The surface that the binder covers on RIM1, a mitochondrial single-stranded DNA-binding protein from the leotiomyceta fungi, is built of β-strands and carries a mixture of aliphatic, aromatic and polar side chains.

The target sequence is: MSFFTRQMATKVPKLSTTARAFSTSRPSQLARITVIGRLGADAESSETAKGNAMIKYVIGSNSGTKENPETSWFRVVSFPKTDASKEYLSSLPKGTLVYVEGDVSMQSYQDNEGIKRTGINIVQSKLEVLKRNSPKEEE

The starting design, a minibinder of 77 residues, is: GDDDDYDDDFVIFMREGNGNRVIYIYLNSKDYPGIIEITSKSKEELKKLLKQLMESFKFDGNKKISEIIKILLKLLQ

All structures and binding effects described here are computed, and none has been measured. Each candidate is made from the working design, the best so far, and compared with it. Mutations always refer to the binder.

The first candidate combines Asp8→Ala in a loop, Phe10→Trp in the first strand and Leu49→Glu in the first helix. The starting design cannot be placed reliably on the target, so the old residues have no assignable partners. The candidate scores below the start. Its placement is also uncertain, leaving no contacts to explain the result.

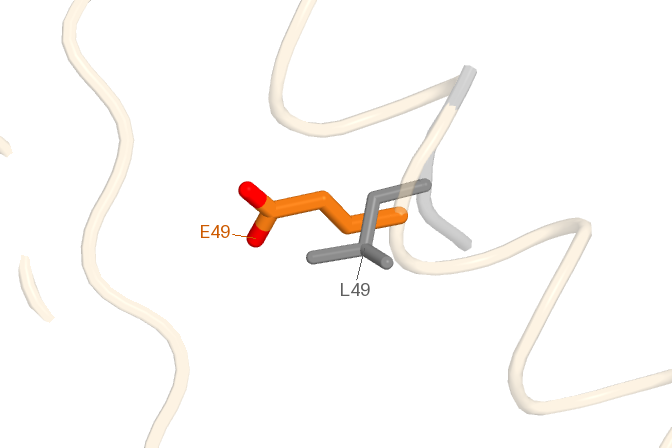
Leu49→Glu, with the old binder laid onto the new pose; old side chains are gray, new ones orange and target residues blue, though none is near enough to appear here. Only one of the repeated predictions is pictured each time, with dashes for its possible hydrogen bonds; the text follows the consensus of the predictions, so the two can differ.

Tyr32→Phe in a loop, Glu37→Lys in the third strand and Phe57→Met in the first helix likewise replace residues with no known partners. Together they are predicted to impair binding. No dependable binding mode emerges, and the start remains the working design.

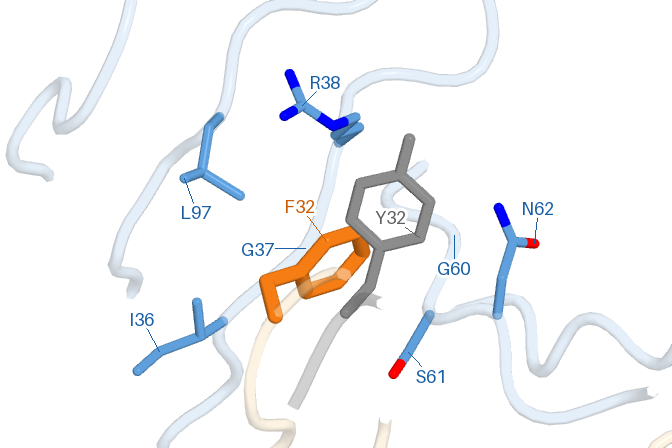
Tyr32→Phe near target Ile36, Asn62 and Leu97, with the old binder laid onto the new pose.

Still without contacts to go on, the next candidate pairs Ile36→Leu in the third strand with Ser56→Ala in the first helix. It is predicted to bind more tightly and becomes the working design. A defined complex appears, with binder Leu36 against target Ile33 and binder Ala56 against target Thr118 and Ile120. Alanine favors helices and has no hydroxyl to desolvate, which may suit this site, but either mutation could be responsible.

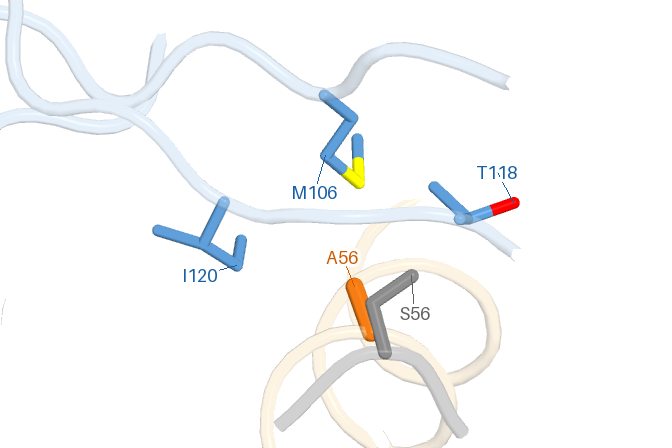
Ser56→Ala beside target Met106, Thr118 and Ile120.

Gly34→Pro alters a third-strand residue that grazes target Thr34 and Val35. With it comes Asn62→Leu, at a loop residue that rests on target Ser72 and hydrogen-bonds to the backbone of target Trp73. The pair is predicted to stabilize the complex, and both are kept. The binder shifts, bringing both new side chains against target Phe74, while its Pro33 settles on target Thr34, Val35 and Ile36. Covering the aromatic ring plausibly outweighs the losses, which include the Trp73 bond and binder Leu36's contact with target Ile33.

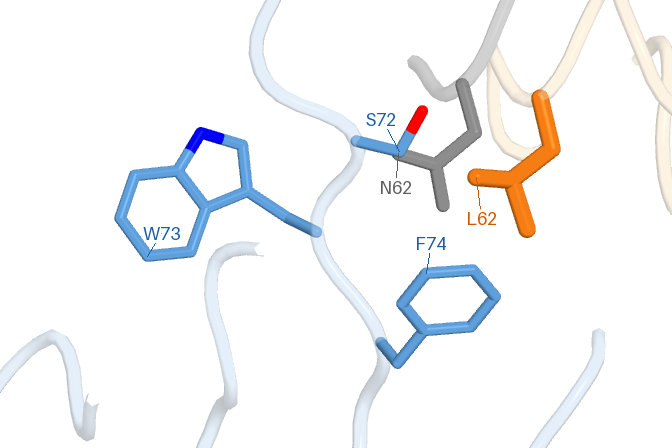
Asn62→Leu beside target Ser72, Trp73 and Phe74.

Next come Asp9→Lys, Asn18→Asp and Asp60→Ser. In the binder's loops, Asp9 brushes target Phe3 and Asn18 has no lasting partner. Asp60, in the first helix, forms a salt bridge with target Arg75, touches target Gly119 and Ile120, and hydrogen-bonds to the latter's backbone. The candidate scores far below the working design. Ser60 keeps the Ile120 interactions but loses the salt bridge, and binder Pro33 leaves its patch. Either loss may contribute, and no single mutation can be blamed.

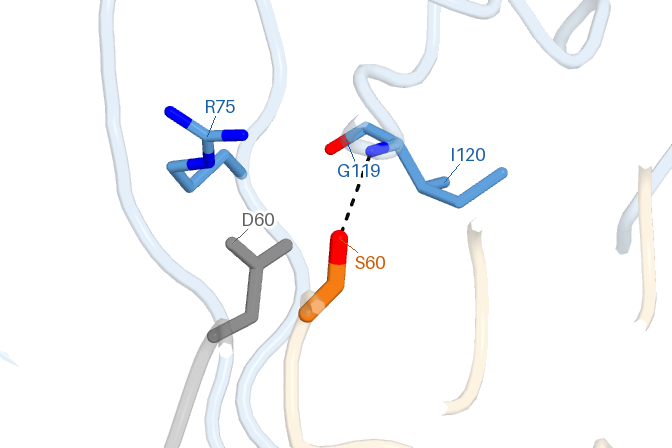
Asp60→Ser beside target Arg75, Gly119 and Ile120.

Tyr32→Pro replaces a residue with no regular contact, and Phe59→Asn a first-helix residue lying against target Arg117. Much weaker binding is predicted. Pro32 reaches target Ile36 and Asn59 hydrogen-bonds to the backbone of target Thr118, but binder Pro33 is displaced. Consecutive prolines may constrain the loop too severely.

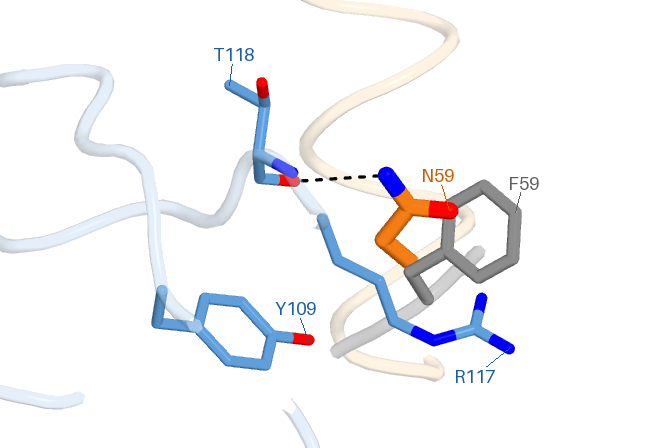
Phe59→Asn beside target Tyr109, Arg117 and Thr118.

Asn18→Asp, away from the interface, now accompanies Pro34→Val, where the proline touches target Phe74. The pair is predicted to be harmless but no real help, so the working design stands. Val34 spans target Ile33 and Phe74, and binder Tyr32 meets target Leu97, while Pro33 of the binder loses its contacts. One nonpolar arrangement seems to be traded for another of similar worth.

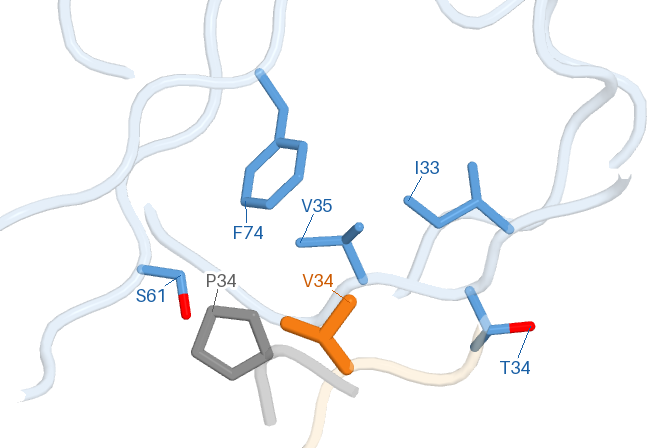
Pro34→Val among target Ile33, Thr34, Val35 and Phe74.

Another candidate carries Met14→Tyr, Leu53→Tyr and Ala56→Leu. Met14, in the first strand, skims target Met8 and Ala9. In the first helix, Leu53 and Ala56 both meet target Met106, and Ala56 also meets target Thr118 and Ile120. The set is predicted to destabilize the complex severely. The binder no longer has a reliable placement, perhaps because larger side chains hold its helix off the target strands.

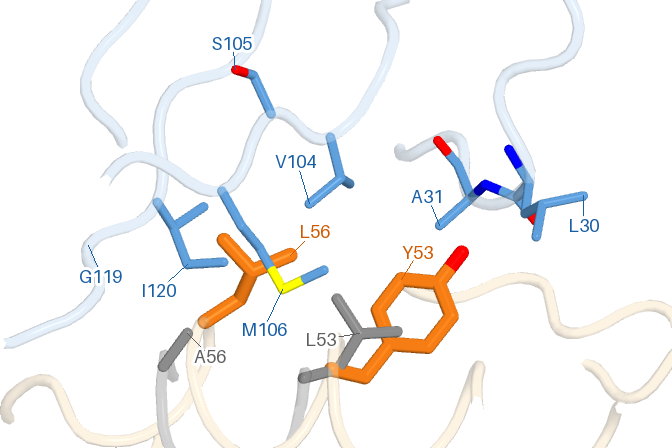
Leu53→Tyr and Ala56→Leu laid onto the earlier pose, near target Ala31, Met106 and Ile120.

Ala56→Leu recurs at the same site, this time with Pro33→Tyr, which replaces the loop residue covering target Thr34, Val35 and Ile36. This candidate is predicted to bind far more weakly. Again no defined complex forms. Crowding at position 56 is the shared suspect, although losing the proline could also matter.

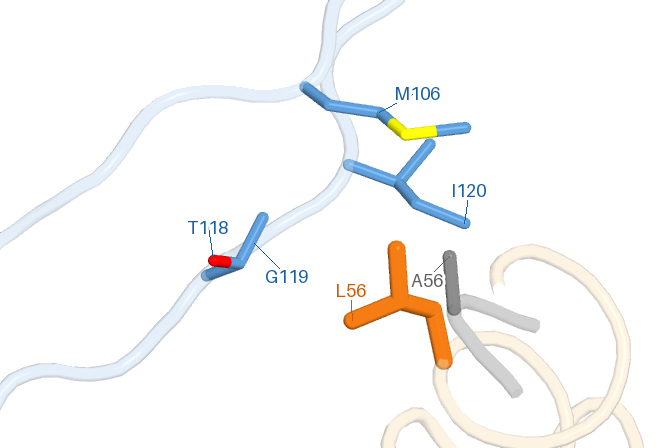
Ala56→Leu beside target Met106, Thr118, Gly119 and Ile120.

Asp4→Gln, Ile38→Tyr and Leu62→Val change, respectively, a loop residue without a partner, a third-strand residue in slight contact with target Leu30 and Ala31, and the leucine over target Ser72 and Phe74. The combination is predicted to be very harmful, and the placement becomes uncertain. Valine may be too short to cover the target ring, or tyrosine too large for the strand position.

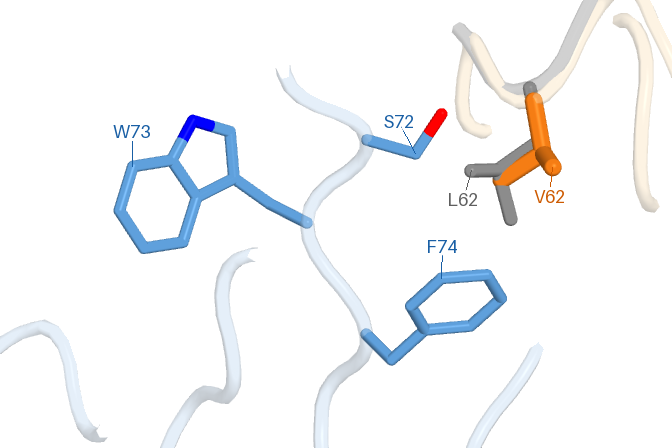
Leu62→Val laid onto the earlier pose, beside target Ser72, Trp73 and Phe74.

None of the residues replaced in Asp4→Ile, Phe13→Ile and Asn18→Leu touches the target consistently. The candidate scores far below the working design. In its shifted pose Ile4 lies on target Ile36, and binder Pro33 moves to target Tyr99. The new hydrophobic residue may compete for the proline's patch, or the change in the first strand may disturb the binder's fold.

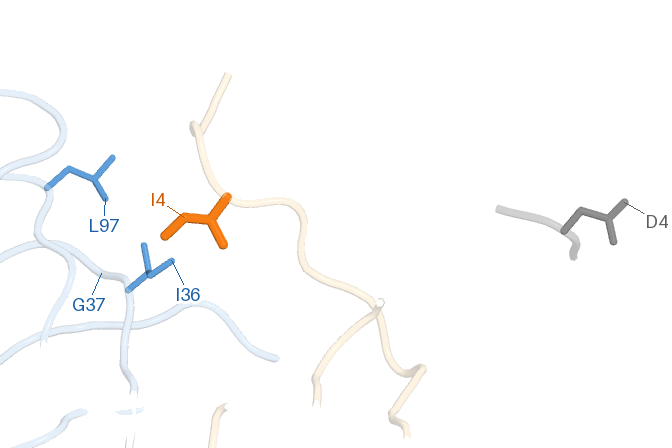
Asp4→Ile near target Ile36, Gly37 and Leu97, with the old binder laid onto the new pose.

Leu53→Val and Ala56→Tyr shrink one side chain and enlarge its neighbor on the helix face that meets target Met106, Thr118 and Ile120. They are predicted to impair binding greatly, and no credible pose remains. Every candidate with a large residue at position 56 has now lost its placement. This suggests that there is little room, though the position is never changed alone.

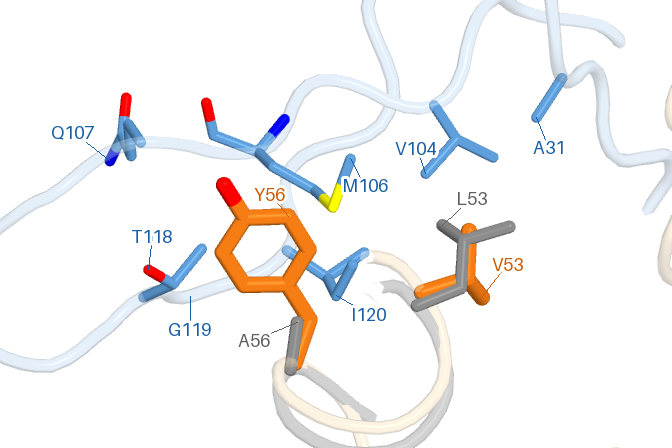
Ala56→Tyr and Leu53→Val laid onto the earlier pose, near target Met106, Thr118 and Ile120.

Asp4→Thr, at a position free of steady contacts, is paired with Pro34→His, at the contact with target Phe74. A large destabilization of the complex is predicted. His34 retains that contact and hydrogen-bonds to target Ser61, and binder residues 29 to 31 gain hydrogen bonds to target Asn62. These bonds may fail to repay the burial of a polar ring and the loss of binder Pro33's contacts.

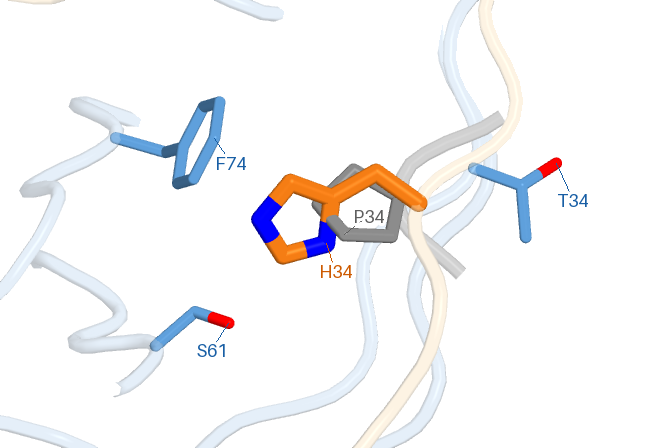
Pro34→His beside target Thr34, Ser61 and Phe74, with the old binder laid onto the new pose.

Asp9→Asn, Val11→Thr and Pro34→Gly follow. Asp9 lightly touches target Phe3, Val11 in the first strand has no partner, and Pro34 lies on target Phe74. The result scores far below the working design. Gly34 only grazes target Thr34 and Val35, and binder Pro33 loses both. Removing the side chain that meets Phe74, and loosening the backbone, is a likely cost.

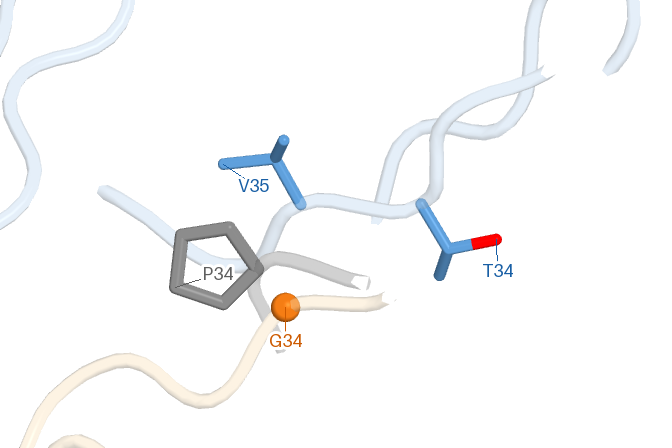
Pro34→Gly beside target Thr34 and Val35, with the old binder laid onto the new pose.

Asp7→Ser alters an unengaged loop residue, Ile38→Phe the light contact with target Leu30 and Ala31, and Gln52→Leu a first-helix contact with target Met106. Binding is predicted to be much weaker. Phe38 sits against target Ala31 and Leu52 stays on the methionine, while the binder's Leu36 regains target Ile33 and its Pro33 is dislodged. These contacts do not readily explain so large a decline.

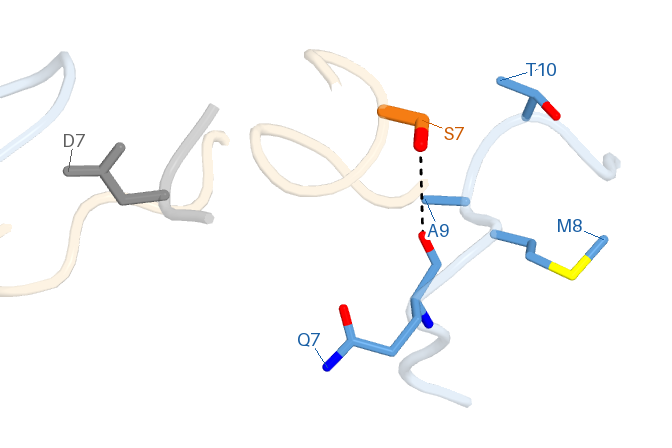
Asp7→Ser near target Gln7, Met8, Ala9 and Thr10, with the old binder laid onto the new pose.

In the candidate bearing Glu37→Leu, Phe57→Glu and Leu75→Ser, the old Glu37 pairs through its backbone with target Arg32, Phe57 leans on target Ile120, and Leu75 in the second helix has no target partner. The mutations are predicted to be strongly harmful, and the complex loses definition. A carboxylate is probably a poor neighbor for isoleucine, and Ser75 may weaken the binder's own core.

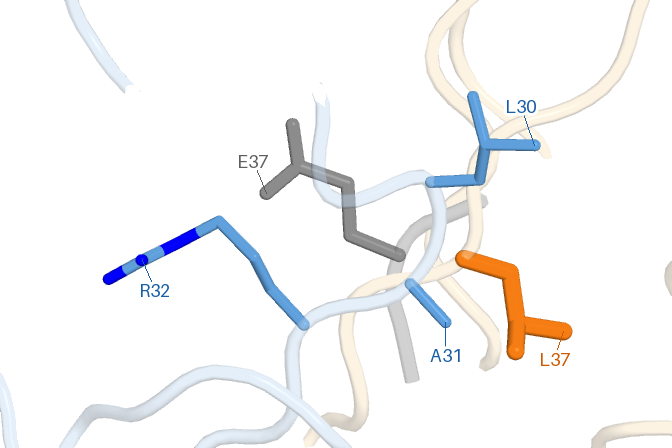
Glu37→Leu laid onto the earlier pose, beside target Leu30, Ala31 and Arg32.

Two earlier mutations now meet: Pro34→Val, at target Phe74, and Asp60→Ser, at the residue that bridges to target Arg75 and touches target Gly119 and Ile120. They are predicted to improve binding and are carried forward. Val34 again spans target Ile33 and Phe74, and Ser60 keeps the hydrogen bond to the backbone of target Ile120. As the pose adjusts, binder Pro33 disengages, while binder Tyr32, Leu53 and Ala56 gain target Leu97, Ala31 and Gly119, respectively. Neither the salt bridge nor the Pro33 patch is therefore indispensable. Since valine brought no gain alongside Asp18, the benefit may depend on the small serine letting the helix settle in this arrangement.

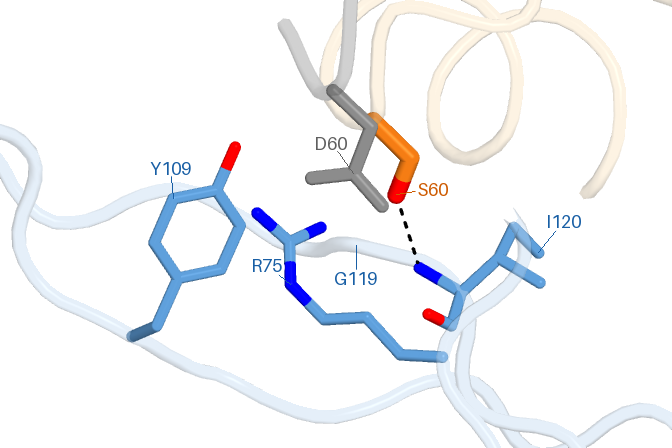
Asp60→Ser beside target Arg75, Tyr109, Gly119 and Ile120.

Gly17→Val and Asn18→Asp, both outside the interface, join Phe59→Asn, where the ring rests on target Arg117. This candidate scores above the working design and replaces it. Asn59 stays against the arginine, hydrogen-bonds through its own backbone to target Tyr109, and bonds to the backbone of target Thr118. These polar links are a plausible source of the gain, which would point to Pro32 or the different setting as the trouble when Asn59 appeared before. Val17 and Asp18 make no steady contact but could act through the fold.

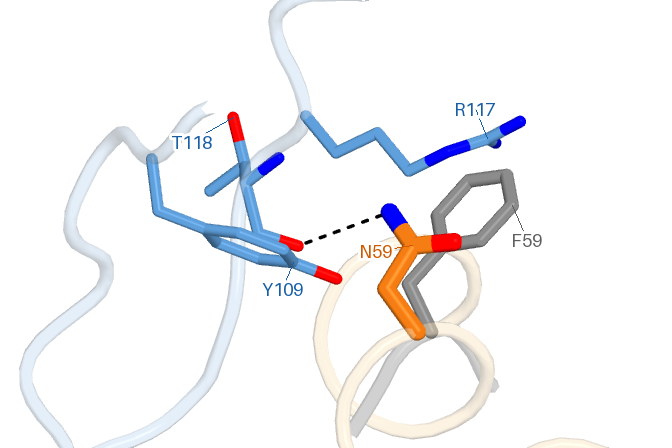
Phe59→Asn with target Tyr109, Arg117 and Thr118.

Leu49→Val shortens a residue at the fringe of target Leu30 and Met106, and Phe57→Tyr adds a hydroxyl to the ring on target Ile120. The pair is predicted to destabilize the complex greatly, leaving no trustworthy pose. The hydroxyl may be unwelcome in a nonpolar site, as glutamate seemed to be, and β-branched valine may weaken the helix.

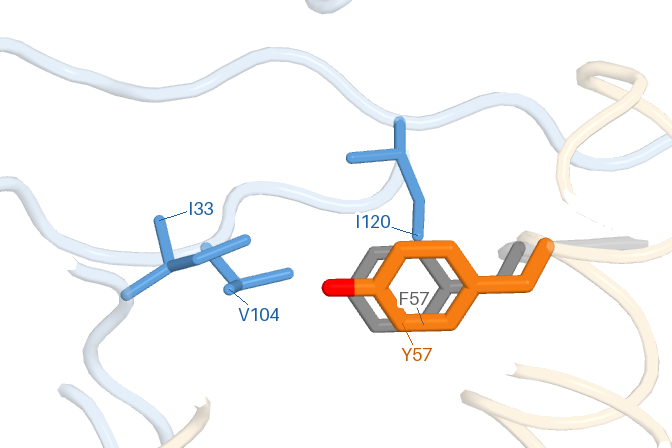
Phe57→Tyr beside target Ile33, Val104 and Ile120.

The best design overall carries Gly17→Val, Asn18→Asp, Gly34→Val, Ile36→Leu, Ser56→Ala, Phe59→Asn, Asp60→Ser and Asn62→Leu. It scores far above the start, and its interface is predicted with confidence.

Its sequence is: GDDDDYDDDFVIFMREVDGNRVIYIYLNSKDYPVILEITSKSKEELKKLLKQLMEAFKNSGLKKISEIIKILLKLLQ

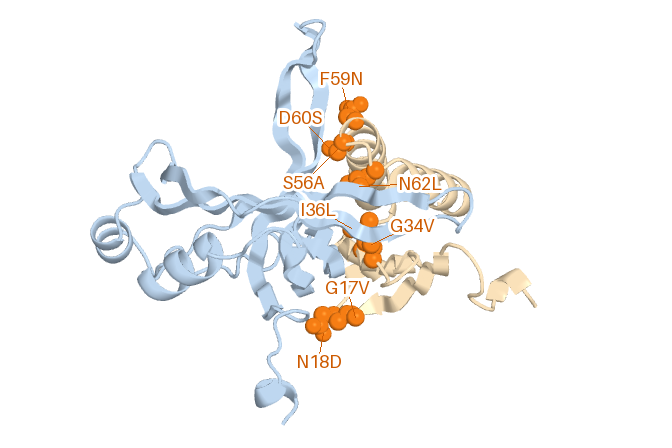
The final complex, with the target pale blue, the binder pale orange and side chains that differ from the start as orange spheres.

The predictions favor a binder that pairs a strand with RIM1 and covers the nonpolar side chains nearby. Binder Ile35, Glu37 and Thr39 form backbone hydrogen bonds with target Thr34, Arg32 and Leu30. In the preceding loop, binder residues 29 to 31 bond to target Asn62, and Tyr32 covers target Ile36 and Leu97. Target Phe74 is best served by a compact nonpolar residue at binder position 34, valine or proline, together with the binder's Leu62 and Ile65.

Along the binder's first helix, the favored pattern is alanine at position 56, close against target Met106 and residues 118 to 120, with Gln52 and Leu53 on the methionine and Phe57 on target Ile120. Small polar residues at binder positions 59 and 60 supply hydrogen bonds to the target backbone, although both also occur in poorly scoring combinations. The predictions argue against bulk at binder position 56, added polarity at 57, glycine or histidine at 34, and a shorter side chain at 62. Each of these cautions is inferred from mutations made in groups.